# Mutating a minibinder against a PTS transporter subunit

The target was the PTS lactose/cellobiose transporter subunit IIA from Clostridia.

Target sequence: MDLEQVAFQIIANSGEARSKISEAMDACEEGQLEKAEKLIEEAEKNLLAAHDTHMKVCQKEACGENIQPTLLLIHGMDLMLVTESERDMAKRMLRIARKYFAGREVF

Starting binder sequence: SGEVLEMIKELLRVVKRFIRYVEENKIRDYGLMAFLEYVLLESEIGKAKGKLDISLLISQLKMYREVTKSKIAKRILSEVIREYEKIRDKYS

In silico complex, binder last:
């Protein structure tokens, strides 16, 4: 397994997801809730790809392959974790925004 | 050597300039930013150790340019690579 290629894939997919999450939060602030939902769904696909790549490394280690983490791989995993946290926050922001713009929470 | 340290200082000035460019122009590409921060970290470690494999860094820049789907990242990375190749050639 080429750990450098794995790390690049994790960074690229996690970063793309994070960028879409950032746009989704902007959309929530502006009341564009369908746009926000679509962006979160697209970001989920990027995060799934990053997770699948990371899982392959975990499976190889569990099967006995000696995996030596690099700074590059660790940096990619950090980005993936931060992105997951921000995705969860964006989902909560969308739920709040739906209540606000429907007027139900105000009343 | 002092020549190696001067090369690394030039590399640091370049990557810091591009990180600042991304920040100041509000380029929302967190994969690019994460990768540039990695290059910065490797260069700072290299400065502390007095050695850095610039050819490896150029190879990594080129590989990330291939992997990313971001058009703005590809353009920025091409500029970084061009500057890094000039620095490598200057100190070769």

All structures and outcomes described here were computed predictions, plausible but not verified by experiment.

## Round 1: Y30G

For the binder carrying Y30G, predicted association was on par with the starting design, which remained the parent sequence. In binder helix 2, Y30 had rested against target R18 and S19. Glycine lost that packing but kept the backbone hydrogen bond to S19, which needs no side chain. Binder R28 also lost contacts with target S22, but new packing by binder A34, Y38 and M63 may have compensated.

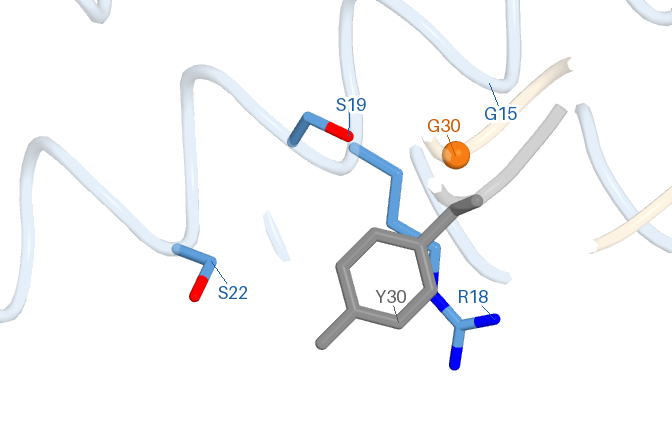
Y30G, with the old side chain in gray, the new residue in orange, and target G15, R18, S19 and S22 in blue. Only one of the repeated predictions is pictured each time, with dashes for its possible hydrogen bonds; a bond that most other predictions lack is treated as absent in the text.

## Round 2: M63H

Owing to M63H, the modeled complex strengthened, and the mutation entered the parent sequence. In binder helix 3, methionine had leaned on target F8. Histidine kept that contact while packing against and hydrogen bonding to target E4 and Q5. Its polar ring probably suited this meeting point of aromatic and polar side chains.

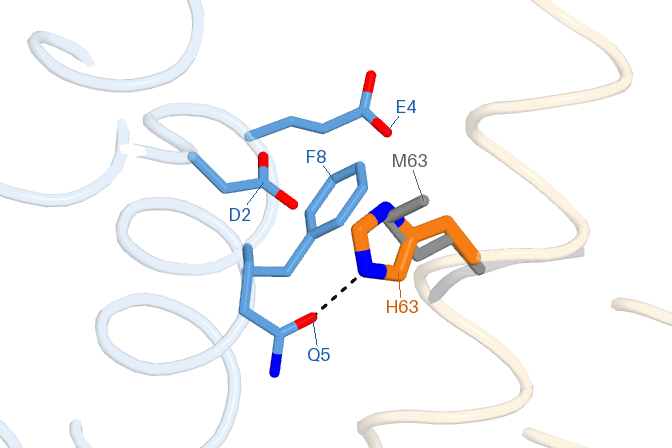
M63H beside target D2, E4, Q5 and F8.

## Round 3: G31F

When G31F was modeled, the complex was greatly destabilized, and the mutation was dropped. G31, in binder helix 2, had only grazed target I11 and G15, and the variant could not be placed reliably. A phenyl ring probably had no room where glycine let the helices approach closely.

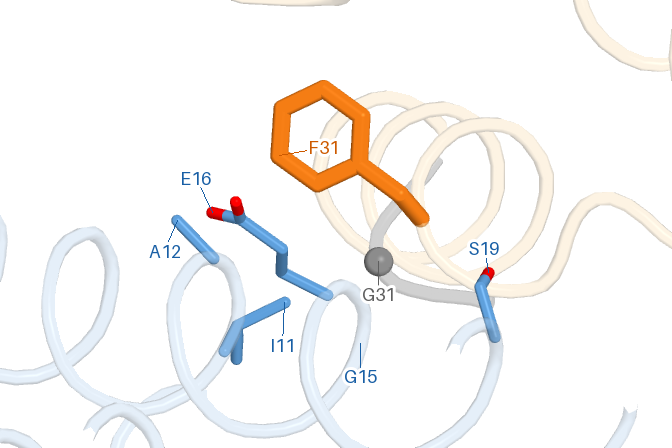
G31F with target I11, A12, G15, E16 and S19.

## Round 4: Y38F

Y38F was predicted to be neutral for binding, so the parent sequence stayed unchanged. Either ring at this helix 2 position lay against target L72, suggesting that the hydroxyl added little to a hydrophobic contact.

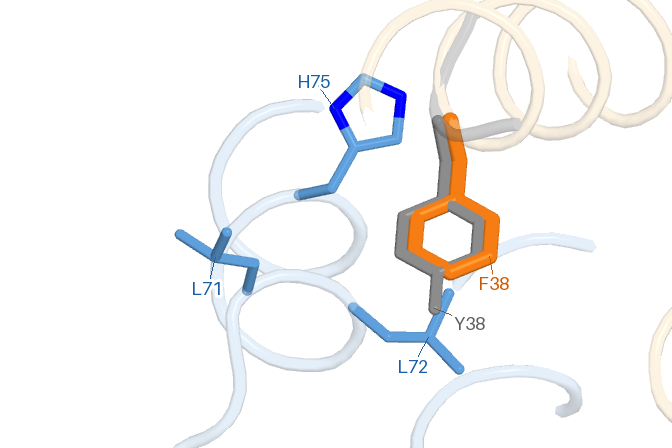
Y38F near target L71, L72 and H75.

## Round 5: D29L, E37Y and Q60F

D29L, E37Y and Q60F, placed together in the parent sequence, shifted predicted binding very unfavorably and were discarded. Binder loop residue D29 had brushed target S19, E37 in helix 2 had brushed target H75, and Q60 in helix 3 had hydrogen bonded to target E4. No dependable arrangement emerged for the variant, and no single mutation could be blamed.

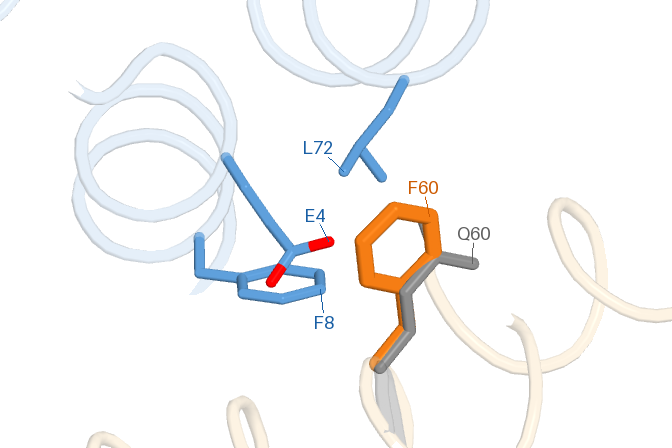
Q60F, with the variant overlaid on the earlier design's pose, near target E4, F8 and L72.

## Round 6: H63Y

For the binder carrying H63Y, predicted association was disfavored relative to the parent sequence, so histidine stayed. Tyrosine still touched target Q5 and F8, but lost histidine's hydrogen bonds and all contact with target E4. Binder V67 also came away from target F8. An aromatic ring alone seemed insufficient.

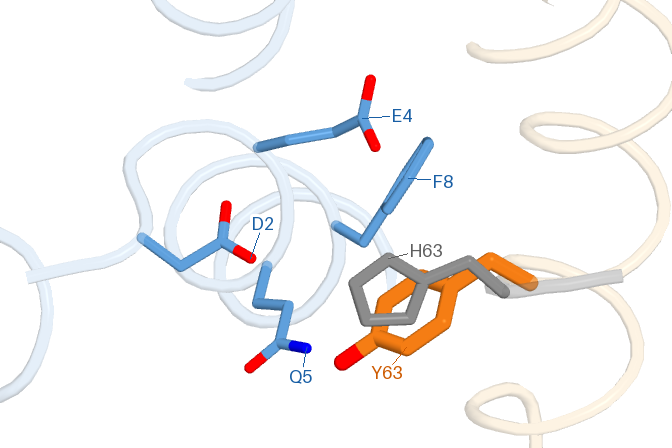
H63Y beside target D2, E4, Q5 and F8.

## Round 7: R28S

Owing to R28S, the modeled complex weakened sharply, and arginine was retained. From the binder loop, R28 had made a salt bridge to target D26, packed against S22 and bonded through its backbone to S19. Serine instead hydrogen bonded to the backbone of target G15 and E16 as the binder shifted. Binder R13 and R17 gained salt bridges, but Y30 and Q60 lost contacts and E10 approached the like-charged target E4. Arginine's reach probably helped hold the binder in register.

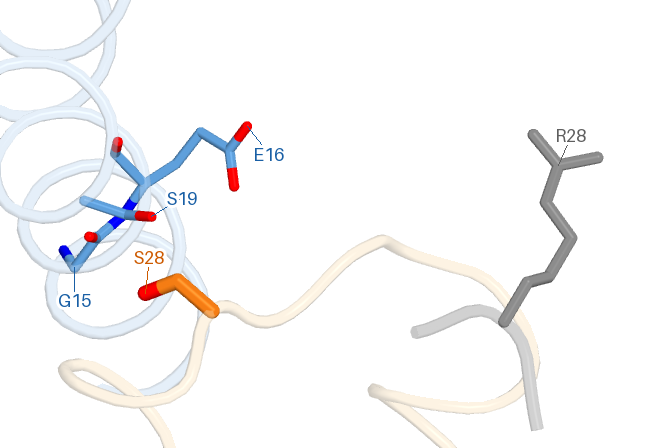
R28S, with the old binder overlaid on the new pose, near target G15, E16 and S19.

## Round 8: R28Q

When R28Q was modeled, the complex was destabilized, and arginine again stayed. Glutamine preserved the backbone hydrogen bond to target S19 but lost the contacts with S22 and D26. Being shorter and uncharged, it apparently could not stand in for arginine opposite an aspartate.

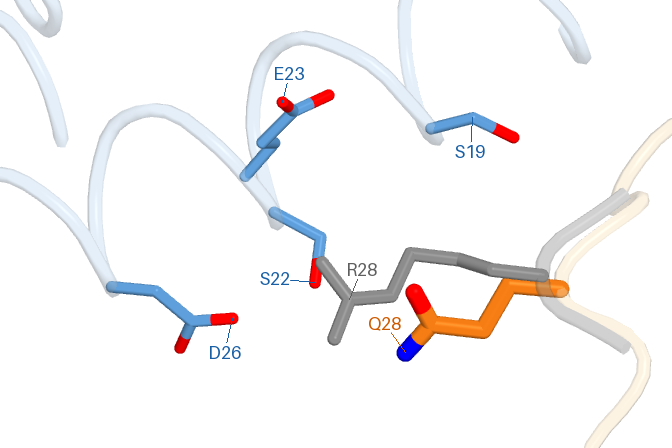
R28Q with target S19, S22, E23 and D26.

## Round 9: Y38F, L56E and Q60K

Y38F, L56E and Q60K were together predicted to benefit binding, and all three joined the parent sequence. Binder F38 still met target L72. In helix 3, L56 had skimmed target E4, whereas E56 made no lasting contact. Binder K60 stayed against target F8 and replaced glutamine's hydrogen bond to E4 with packing and a salt bridge. That charge pairing was a plausible explanation, but Q60K was never tested alone.

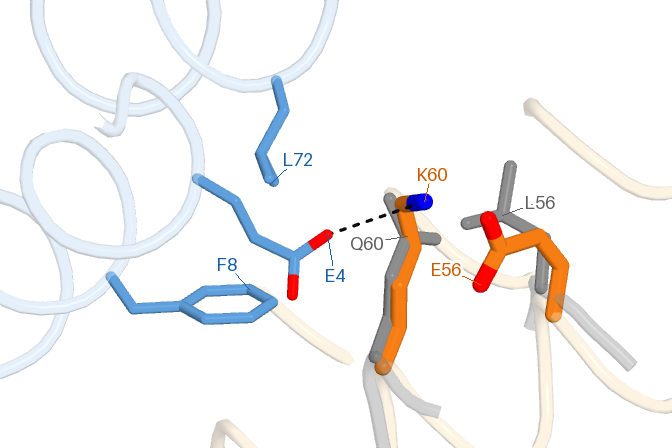
Q60K and L56E with target E4, F8 and L72.

## Round 10: Y30W, A34D and F38T

Y30W, A34D and F38T, placed in the parent sequence, shifted predicted binding far for the worse and were rejected. In helix 2, Y30 had covered target G15, R18 and S19, the A34 backbone had hydrogen bonded to target H75, and F38 had met target L72. The variant had no trustworthy placement. Added bulk, a buried charge or lost hydrophobic surface could each have contributed.

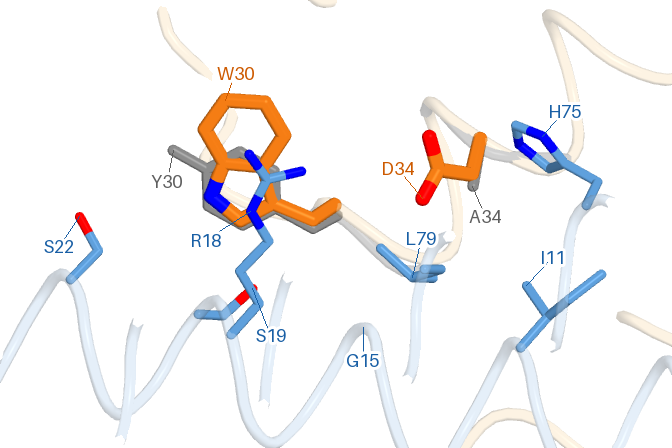
Y30W and A34D among target residues including G15, R18, S19, H75 and L79.

## Round 11: E42D

For the binder carrying E42D, predicted association matched that of the parent sequence, which was kept. Neither acidic side chain at this helix 2 position engaged the target consistently, so the shortening probably had little to disturb.

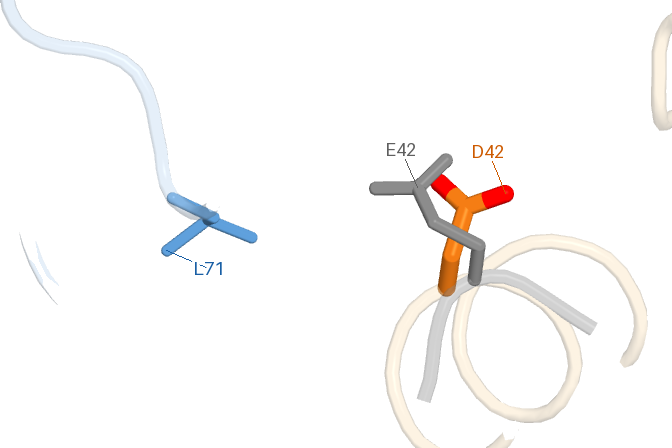
E42D shown with target L71.

## Round 12: K60Y

Owing to K60Y, the modeled complex weakened greatly, and lysine stayed. Tyrosine still packed against target E4 and F8, but offered E4 a hydrogen bond in place of a salt bridge. Binder H63 lost its hold on E4, and binder E56 came near that like charge. The cost may have combined lost charge pairing with a disturbed neighbor.

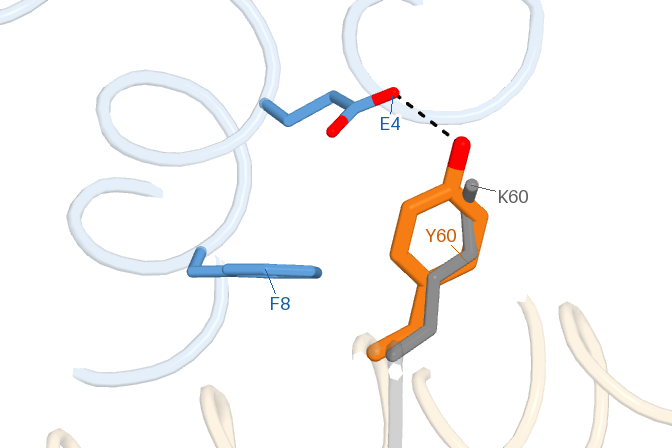
K60Y beside target E4 and F8.

## Round 13: H63M

When H63M was modeled, the complex was strongly destabilized, and the reversion was dropped. Methionine touched target Q5 and F8 but could not reproduce the hydrogen bonds to E4 and Q5. As in rounds 2 and 6, histidine's polar contacts appeared to matter.

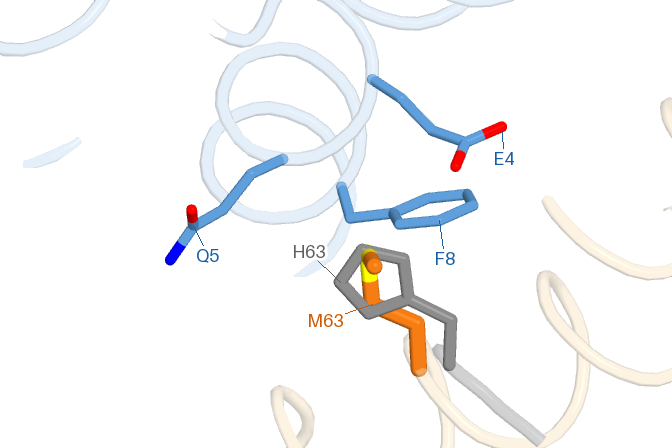
H63M beside target E4, Q5 and F8.

## Round 14: R28Y, Y30L and Y64W

R28Y, Y30L and Y64W were together predicted to be highly detrimental to binding and were not kept. They removed the charge that paired with target D26, replaced the ring over target G15, R18 and S19, and enlarged the helix 3 residue nestled against target F8, I11 and A12. The variant's position was uncertain, and the individual effects could not be separated.

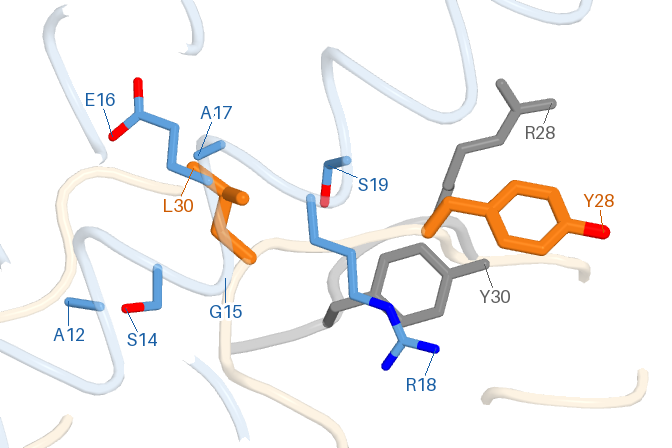
Y30L and R28Y, with the variant overlaid on the earlier design's pose, near target residues including G15, R18 and S19.

## Round 15: V67S

V67S, placed in the parent sequence, shifted predicted binding very unfavorably, so valine remained. In binder helix 3, V67 had sat against target F8 and Q9, while serine only skimmed Q5, F8 and A12. A small polar group was probably poor cover for the target's phenyl ring.

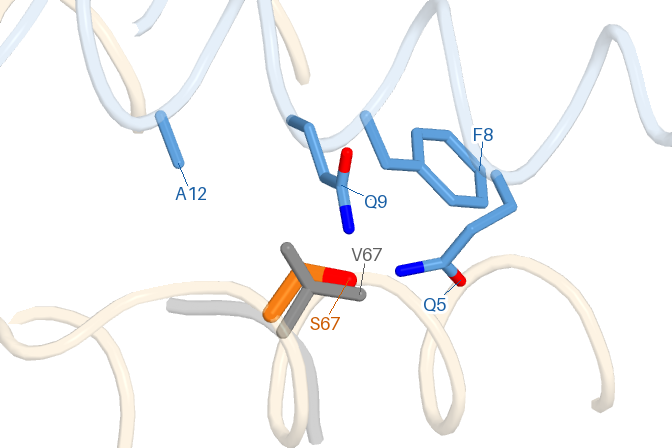
V67S with target Q5, F8, Q9 and A12.

## Round 16: F35V

For the binder carrying F35V, predicted association was favored, and this variant became the parent sequence. In binder helix 2, F35 had pressed on target F8, whereas valine touched F8 and I11 only lightly. Binder E56 also moved near the like-charged target E4. These contacts did not explain the gain, though the smaller side chain may have eased crowding.

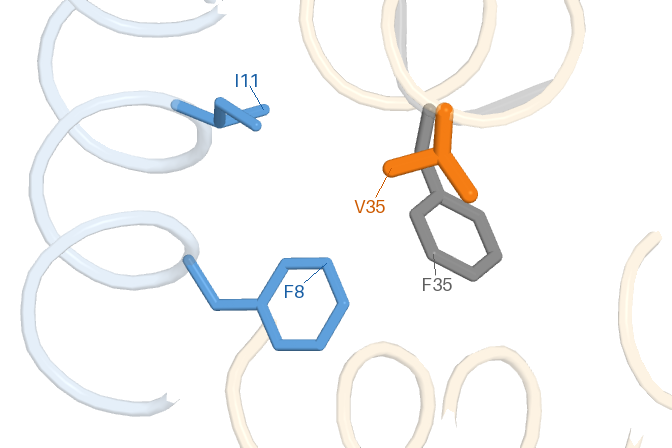
F35V beside target F8 and I11.

## Round 17: L41M

With L41M, the modeled complex held about as before, and the parent sequence kept leucine. Either side chain at this helix 2 position just grazed target L71, consistent with a peripheral role.

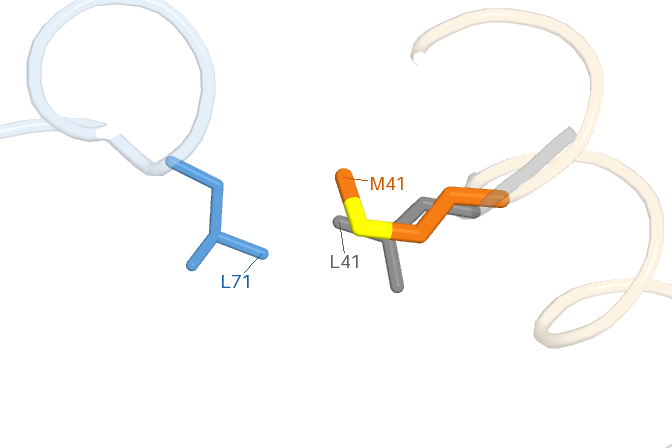
L41M near target L71.

## Round 18: Y64W

When Y64W was modeled alone, the complex was severely destabilized, and tyrosine stayed. Tryptophan kept contact with target F8 and A12 but traded I11 for N13 and E16, and the binder shifted. Despite new contacts from binder Y30 and G31, the backbone hydrogen bonds from R28 to target S19 and from A34 to target H75 disappeared. The larger ring probably did not fit the original arrangement.

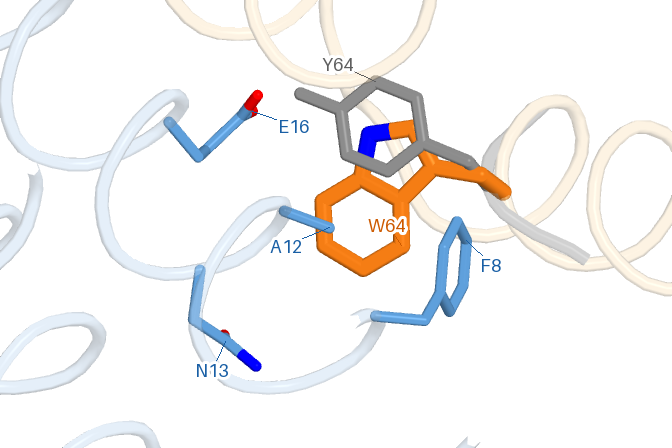
Y64W, with the old binder overlaid on the new pose, near target F8, A12, N13 and E16.

## What the target wanted from a binder

The best design came from round 16 and carried F35V, Y38F, L56E, Q60K and M63H. It was predicted to bind far better than the starting design, with a confidently modeled interface.

Final binder sequence: SGEVLEMIKELLRVVKRFIRYVEENKIRDYGLMAVLEFVLLESEIGKAKGKLDISELISKLKHYREVTKSKIAKRILSEVIREYEKIRDKYS

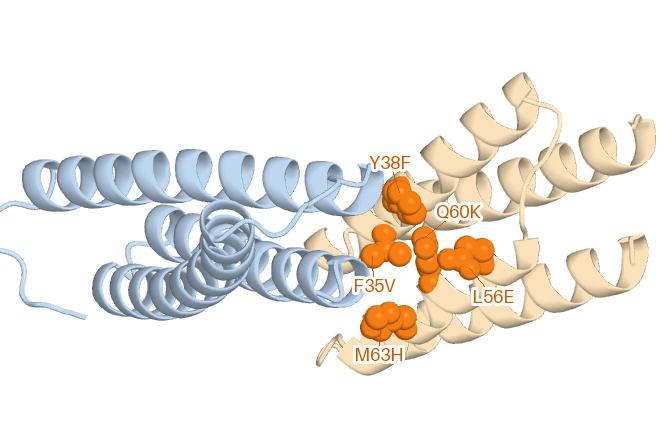
The whole final complex, with the target in pale blue, the binder in pale orange, and side chains that differ from the start as orange spheres.

The predictions favored a binder whose helix 3 surrounded target F8 while satisfying the polar E4 and Q5 nearby. That meant histidine at 63, tyrosine at 64, a compact hydrophobic residue such as valine at 67, and probably a positive charge at 60. In the binder loop, they favored a long, positive R28 reaching target D26. Along helix 2, they preferred glycine to phenylalanine at 31 and valine to phenylalanine at 35, with the A34 backbone bonded to target H75 and either phenylalanine or tyrosine at 38 against target L72. Glycine at binder position 30 and conservative changes at 41 and 42 were tolerated.

The predictions argued against adding bulk at binder positions 31 or 64, giving up the charge at 28, and placing tyrosine at 60, methionine or tyrosine at 63, or serine at 67.